Student: The target is a Yippee domain-containing protein from the Fusarium fujikuroi species complex: MCSIVTINFYCKRCGTYLGNTVEDRKCAAARLGGRNYHRRGPERRTETYRLKWTDCDDCQYEYSVYCDAIRSGISYPIPNPPFN

The starting antibody Fv is: VH: EVQLQESGPSLVKPSQTLSLTCSVTGDSFTYKMWSWIRKFPGNKLEYMGYISSLGVTLYHPSLKSRISITRDTSKNQHYLQLSSVTTEDTATYYCANGALSYWGEGTLVTVSA VL: DIVLTQSPATLSVTPGDSVSLSCRASQSVSNELHWYQQKSHESPRLLIKYASTSMSGIPSRFSGSGSGTDFTLSINSVETEDFGMYFCQQFRTGPLTFGGGTKLEIK

A model of the two together, with the target as the first chain:
Amino acid sequence: MCSIVTINFYCKRCGTYLGNTVEDRKCAAARLGGRNYHRRGPERRTETYRLKWTDCDDCQYEYSVYCDAIRSGISYPIPNPPFN
Amino acid sequence: EVQLQESGPSLVKPSQTLSLTCSVTGDSFTYKMWSWIRKFPGNKLEYMGYISSLGVTLYHPSLKSRISITRDTSKNQHYLQLSSVTTEDTATYYCANGALSYWGEGTLVTVSA
Amino acid sequence: DIVLTQSPATLSVTPGDSVSLSCRASQSVSNELHWYQQKSHESPRLLIKYASTSMSGIPSRFSGSGSGTDFTLSINSVETEDFGMYFCQQFRTGPLTFGGGTKLEIK
Repeated sequence: MCSIVTINFYCKRCGTYLGNTVEDRKCAAARLGGRNYHRRGPERRTETYRLKWTDCDDCQYEYSVYCDAIRSGISYPIPNPPFN
Repeated sequence: EVQLQESGPSLVKPSQTLSLTCSVTGDSFTYKMWSWIRKFPGNKLEYMGYISSLGVTLYHPSLKSRISITRDTSKNQHYLQLSSVTTEDTATYYCANGALSYWGEGTLVTVSA
Repeated sequence: DIVLTQSPATLSVTPGDSVSLSCRASQSVSNELHWYQQKSHESPRLLIKYASTSMSGIPSRFSGSGSGTDFTLSINSVETEDFGMYFCQQFRTGPLTFGGGTKLEIK
């Protein structure tokens, strides 16, 4: 079955939606150039993928704020969830 | 899709407390930072402060004695209070996420007698 | 406080021109600088994060460069939809500060 897949990205740490991409996943018949493999159109599906905090602007910004506090000698609670 | 919307009075008298609510809809979670920014007449932007994912606040030094940023994570809302306002506090007020990548529509608050 | 000085204050151009907008910081902000666009009656829109990384959906004609104290936003072949205000913003050192803005307007 050939598919058009929307992949939704979320931050692993904070859960923020990070956007999507759309992939056309061709089946074996489509890769071989078969003319009738899409008589009713491709199946549409969604998938979810979770990215590290380093790909999340909110988490990176919070990390910057945390690092600035540390550099300035300001007390700041240990981040939870952690940056790891 | 994350959306932010400011609400509150558009007219406030001098010496009163300005109170605004930011309502967040979409893909938002408890572990996020929230920010308030204002734009004065003449296109000057001022970062007012934030509330971190842990509830820690940081305020612009010039506002520290008058500002309070709070949140209610169960309602997906965060709040701005600015006390003892003067006409110099007339501005468009925006809420945003911590990274300032999503901004609300902004609400004009006029301080006049 | 870190002062961000944007120049020029106003840039009058004809659609199709290529332009560069300057942002200079009073002390190093490393790459922790963002560029925003604000059109009339709209909220600011993040264009370029971390000095040089374009946000998803931003036209390829926009690009950012620089680090430390000197930063540039470049717009190749300005389109009519690009007119408005452009702000830089640093997040290296609190308090977070914005530049005074550059107005991009039609000649």

Where is the site?

Tutor: It spans a helical stretch with Asp57, Asp58, Tyr61, Glu62, Val65 and Asp68, and loops from Lys12 to Tyr17 and Tyr76 to Pro81. Binder residues carry VH or VL, numbered sequentially along each chain; the rest are the target's. Every structure and outcome here is a model's prediction, not a measurement.

Student: Would VH Leu54Val with VH Asn97Gln disrupt binding?

Tutor: No, predicted binding improves, making this the current lead. The start has no reliable pose. Now VH Val54, in CDR-H2, rests against Tyr76, Pro77 and Pro79, while VH Gln97, in CDR-H3, grazes Asp58. A compact hydrophobe plausibly suits those rings, though either mutation could be responsible.

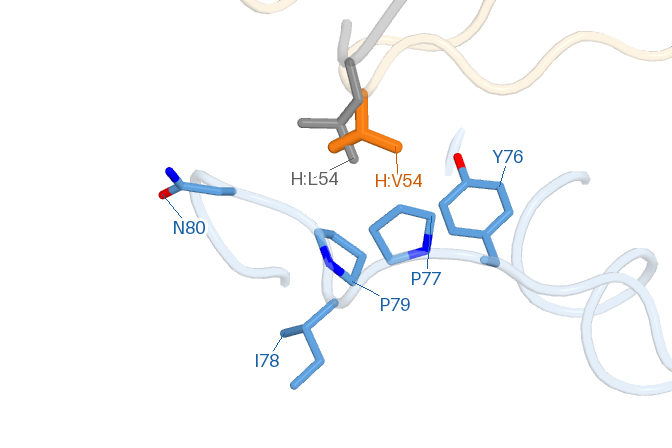
VH Leu54Val beside target Tyr76 to Asn80, with the old side chain gray, the new orange and the target blue. Only one of the repeated predictions is pictured each time, with dashes for its possible hydrogen bonds; some don't hold up in repeat predictions, and the text doesn't count them.

Student: What do VH Thr30Arg and VH Ser52Thr do to affinity?

Tutor: They raise it in the prediction, and both carry forward. VH Thr52 keeps serine's hydrogen bond to Tyr76 and adds packing there, probably through its methyl. VH Arg30 only brushes Cys14. Elsewhere, VH Tyr47 gains a hydrogen bond to Tyr61, and VL Leu96 leaves Val65.

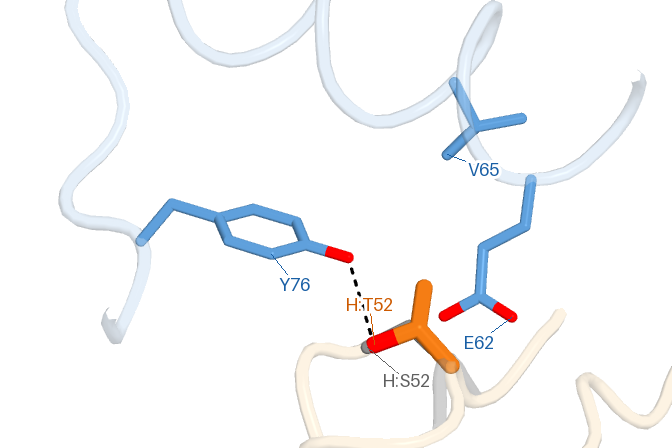
VH Ser52Thr with target Glu62, Val65 and Tyr76.

Student: How do VL Phe91Ser and VL Gly94Pro affect the bound state?

Tutor: The modelled complex is destabilised, so the current lead stays. In CDR-L3, VL Phe91 lies against Tyr61 and Ser64, whereas serine reaches only Tyr61. VL Gly94's backbone hydrogen bond to Asp68 disappears with proline, which has no amide hydrogen to donate. Either loss could matter.

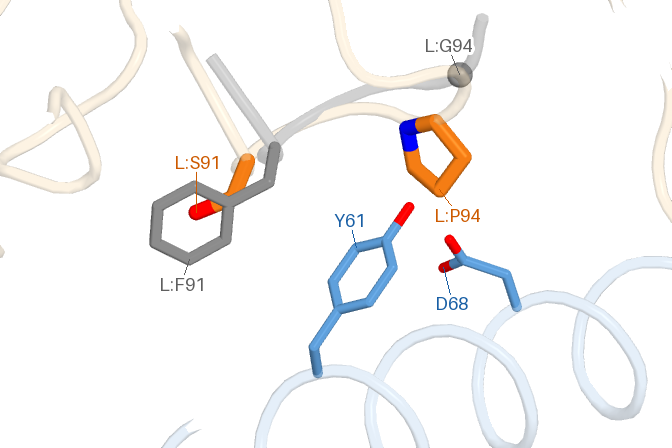
VL Phe91Ser and Gly94Pro near target Tyr61 and Asp68, with the old binder laid onto the new pose.

Student: Tighter or looser after VH Tyr50Ser and VH Gly98Arg?

Tutor: Much looser, by prediction. Serine gives up VH Tyr50's packing on Val65. VH Gly98 lightly touches Asp58 and Tyr61; arginine hydrogen-bonds to Tyr61, but VH Tyr47 loses its bond there and VH Met33 leaves Val65. The added bulk may displace its neighbours.

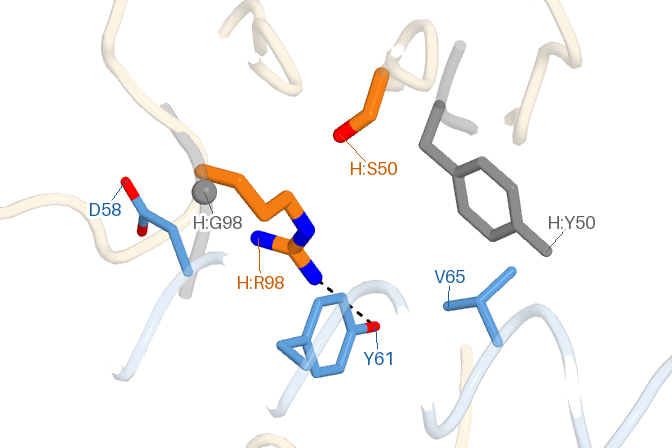
VH Gly98Arg and Tyr50Ser with target Asp58, Tyr61 and Val65.

Student: With VH Ala99Ser and VL Arg92Gly, would binding get stronger?

Tutor: No, it is expected to weaken. VH Ser99 adds a hydrogen bond to Asp58 but drops alanine's packing on Tyr61. VL Gly92 removes a like-charge approach to Arg71, but also a backbone hydrogen bond to it. The losses apparently outweigh the gains.

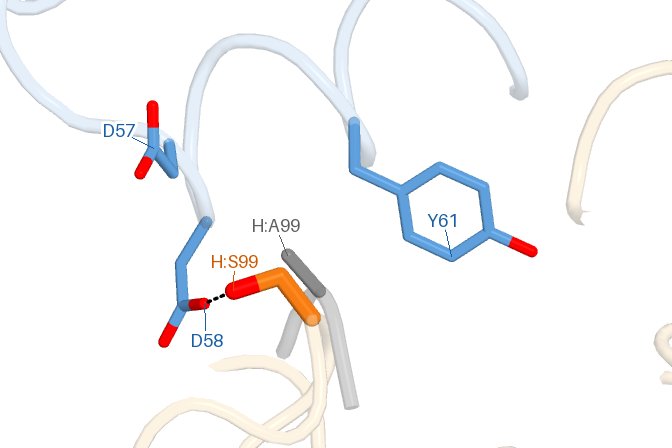
VH Ala99Ser with target Asp57, Asp58 and Tyr61.

Student: Would VH Val56Thr with VH Gly98Tyr disrupt binding?

Tutor: Yes, severely in the model, and no dependable pose remains. Threonine puts a hydroxyl where VH Val56 packs against Tyr76, and tyrosine may not fit the space glycine occupies beside Asp58 and Tyr61.

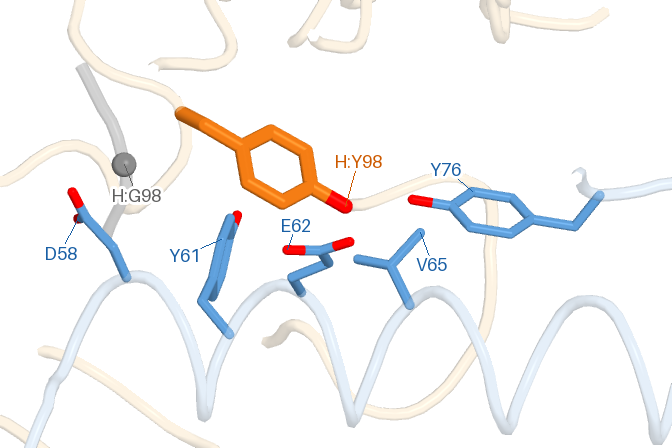
VH Gly98Tyr with target Asp58, Tyr61, Glu62, Val65 and Tyr76.

Student: What do VH Gly98Phe and VL Gly94Ala do to affinity?

Tutor: They sharply reduce predicted affinity, again leaving the pose uncertain. Alanine may disturb the backbone that bonds to Asp68, but the recurring feature is bulk at VH 98, which suggests crowding against the helix.

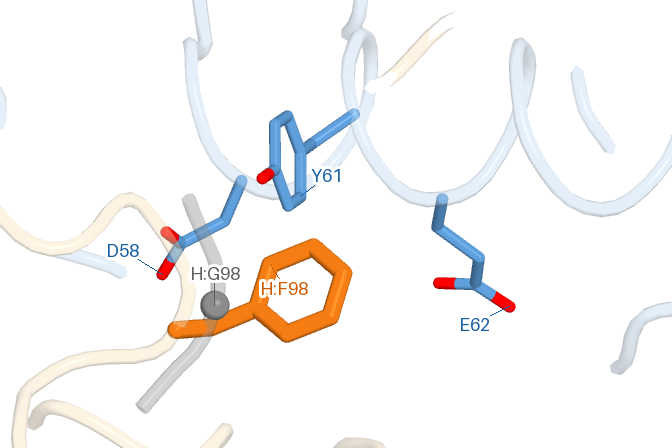
VH Gly98Phe with target Asp58, Tyr61 and Glu62.

Student: How would you characterise the bound state with VH Tyr31Arg, VL Met55Val and VL Phe91Ser?

Tutor: Less stable, as computed. VH Tyr31, in CDR-H1, packs against Cys14 and Pro81, while arginine finds no lasting contact here. VL Val55 loses methionine's light touch on Asp57. VL Ser91 keeps Tyr61 and bonds to Ser64 through its backbone, but VL His34 leaves Tyr61. The blame cannot be divided.

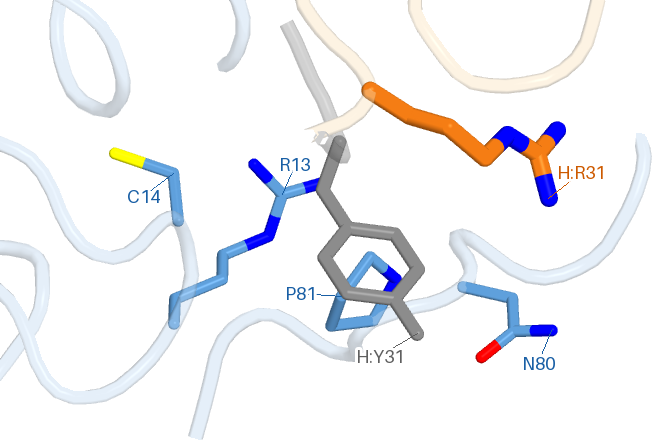
VH Tyr31Arg with target Arg13, Cys14, Asn80 and Pro81.

Student: Tighter or looser after VH Val54Ile and VL Lys49Ile?

Tutor: Far looser in the prediction, with no trustworthy pose. The framework residue VL Lys49 forms a salt bridge with Asp57, which isoleucine cannot do. VH Ile54 may also be too large for valine's place against Tyr76, Pro77 and Pro79.

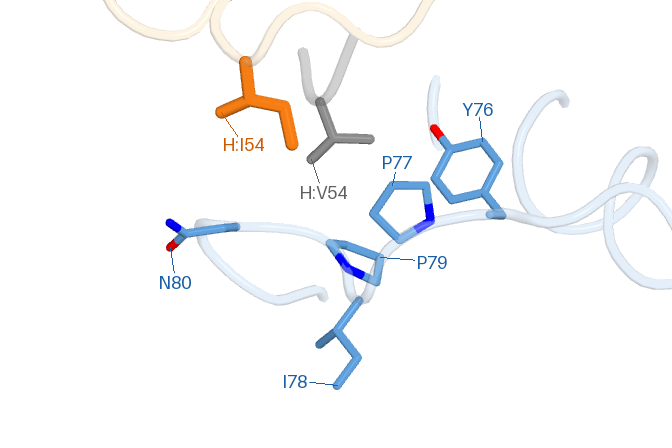
VH Val54Ile beside target Tyr76 to Asn80, with the variant laid onto the earlier design's pose.

Student: With VH Ser28Asn, VH Tyr31Arg and VL Pro95Leu, would binding get stronger?

Tutor: Yes, predicted binding strengthens, and this becomes the current lead. VH Asn28 packs on Cys14, which serine only grazes. VH Arg31 now keeps tyrosine's contacts with Cys14 and Pro81 and hydrogen-bonds to the Arg13 backbone. VL Leu95 just reaches Tyr61. VH Arg30 also gains a bond to the Asn80 backbone, though some contacts elsewhere go. Tyr31Arg also appears in a round that loses ground, so its effect seems to depend on its companions.

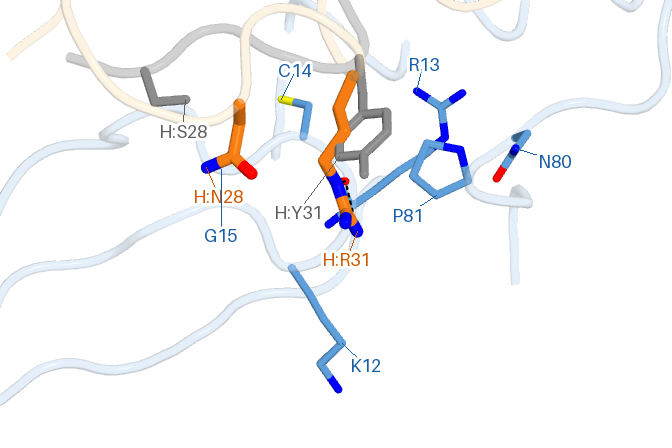
VH Tyr31Arg and Ser28Asn with target Lys12 to Gly15, Asn80 and Pro81.

Student: Would VH Arg30Tyr, VH Val54Asn and VL Leu96Ile disrupt binding?

Tutor: Yes, predicted binding falls steeply. VH Tyr30 loses arginine's hold on Asn80. VH Asn54 bonds to the backbone of Pro77, Ile78 and Asn80, but gives up packing on Tyr76 and Pro77. VL Ile96 still meets Tyr61. The new hydrogen bonds may merely replace bonds to water.

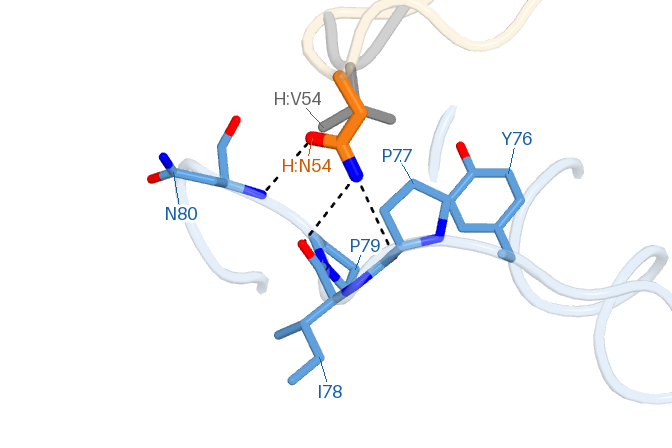
VH Val54Asn beside target Tyr76 to Asn80.

Student: What do VH Ser53Lys and VH Tyr102Gly do to affinity?

Tutor: They greatly reduce computed affinity, and the pose becomes unreliable. VH Ser53 hydrogen-bonds to Arg13 and Glu62; lysine is probably too long there and brings positive charge near Arg13. Glycine also removes VH Tyr102's bond to the Tyr17 backbone.

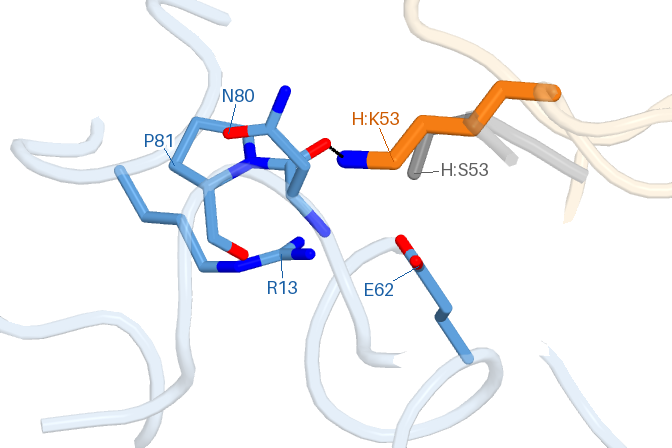
VH Ser53Lys with target Arg13, Glu62, Asn80 and Pro81.

Student: What is the impact of VL Ser54Leu and VL Gly94Pro on the bound state?

Tutor: It is essentially unaltered in the model, so the current lead stays. VL 54 makes no lasting contact either way. In this lead, VL Gly94's backbone bonds to Tyr61 rather than Asp68. Proline keeps that bond and packs on Asp68, perhaps offsetting the loss of VL Tyr50's bond to Asp57.

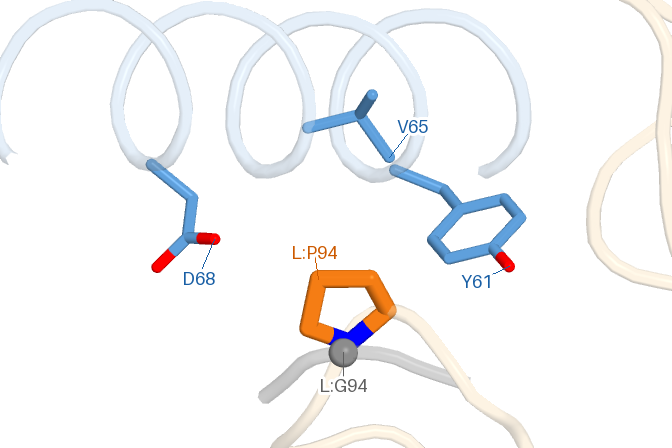
VL Gly94Pro with target Tyr61, Val65 and Asp68.

Student: Tighter or looser after VH Arg31Leu and VH Tyr102Ser?

Tutor: Looser, the prediction says. VH Leu31 still packs against Cys14 and Pro81 but cannot bond to the Arg13 backbone. VH Ser102 fails to reach Tyr17, and VH Arg30's bond to Asn80 goes too. Reaching the target's backbone seems to need long polar side chains here.

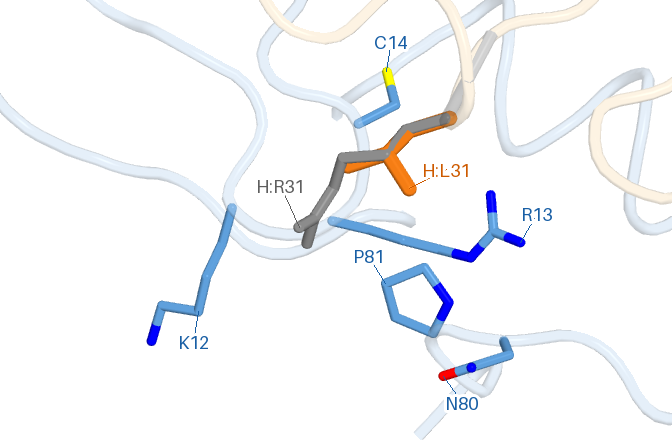
VH Arg31Leu with target Lys12 to Cys14, Asn80 and Pro81.

Student: With VH Arg30Leu and VH Ala99Val, would binding get stronger?

Tutor: No, it is predicted to weaken. VH Val99 keeps the backbone bond to Asp58 and adds packing on Asp57, Asp58 and Tyr61. But VH Leu30 lets go of Asn80, while VH Asn28 loses Cys14 and VH Arg31 its bond to Arg13. VH Arg30 may help position that loop.

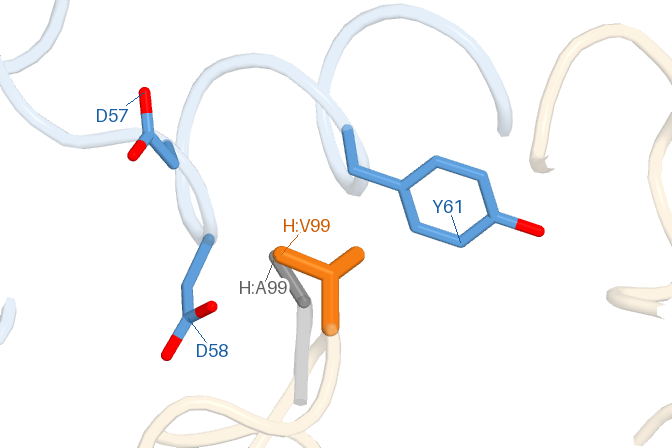
VH Ala99Val with target Asp57, Asp58 and Tyr61.

Student: Would VH Gln97Trp, VH Gly98Leu and VL Leu95Thr disrupt binding?

Tutor: Yes, the model predicts a large loss and no settled pose. Tryptophan replaces VH Gln97, which bonds to Thr16 and Asp58, and leucine again enlarges VH 98. VL Leu95 only skims Tyr61, so the VH mutations are likelier causes.

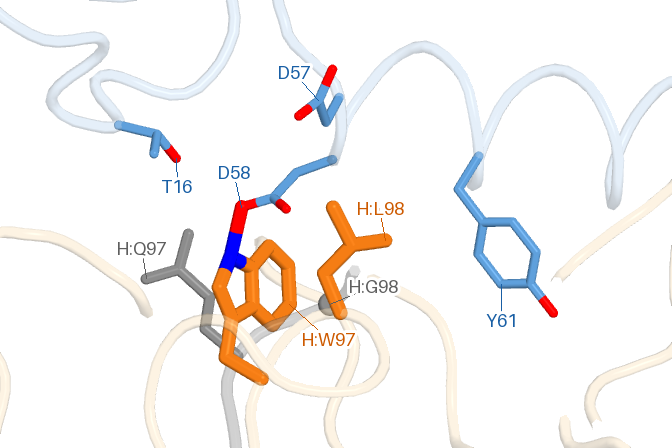
VH Gln97Trp and Gly98Leu with target Thr16, Asp57, Asp58 and Tyr61.

Student: Which design comes out best?

Tutor: The lead from round ten, with a confident pose and far better predicted binding than the start. It carries VH Ser28Asn, Thr30Arg, Tyr31Arg, Ser52Thr, Leu54Val and Asn97Gln, plus VL Pro95Leu: VH: EVQLQESGPSLVKPSQTLSLTCSVTGDNFRRKMWSWIRKFPGNKLEYMGYITSVGVTLYHPSLKSRISITRDTSKNQHYLQLSSVTTEDTATYYCAQGALSYWGEGTLVTVSA VL: DIVLTQSPATLSVTPGDSVSLSCRASQSVSNELHWYQQKSHESPRLLIKYASTSMSGIPSRFSGSGSGTDFTLSINSVETEDFGMYFCQQFRTGLLTFGGGTKLEIK

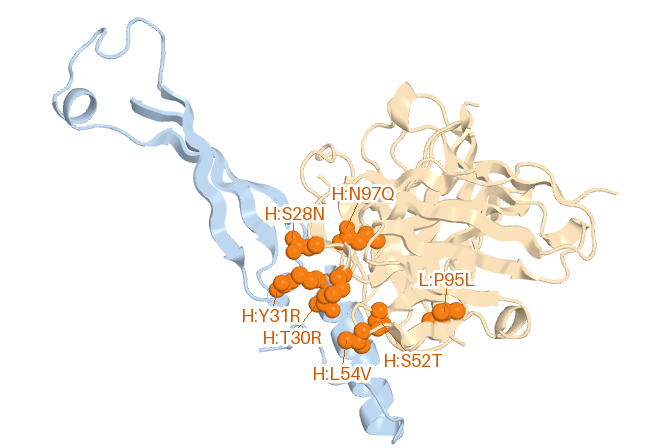
The final complex, with the target pale blue, the binder pale orange and side chains that differ from the start as orange spheres.

Student: So what does this target want from a binder?

Tutor: The predictions favor hydrophobic packing around Tyr61, from VH Met33, VH Tyr50, VL Phe91 and VL Leu96, and compact valines at VH 54 and 56 against Tyr76 and Pro77. They favor arginines at VH 30 and 31 and tyrosine at VH 102 to reach the target's loop backbones. Small hydroxyl residues suit VH 52 and 53 beside Glu62, glutamine at VH 97 links Thr16 and Asp58, and VL Lys49 pairs with Asp57.

Mutations always come in groups, so individual roles remain inferences. The clearest warning is against bulk at VH Gly98, where every replacement accompanies a large predicted loss. The predictions also discourage a larger or polar residue at VH 54, serine at VL 91, and giving up established contacts for an extra hydrogen bond.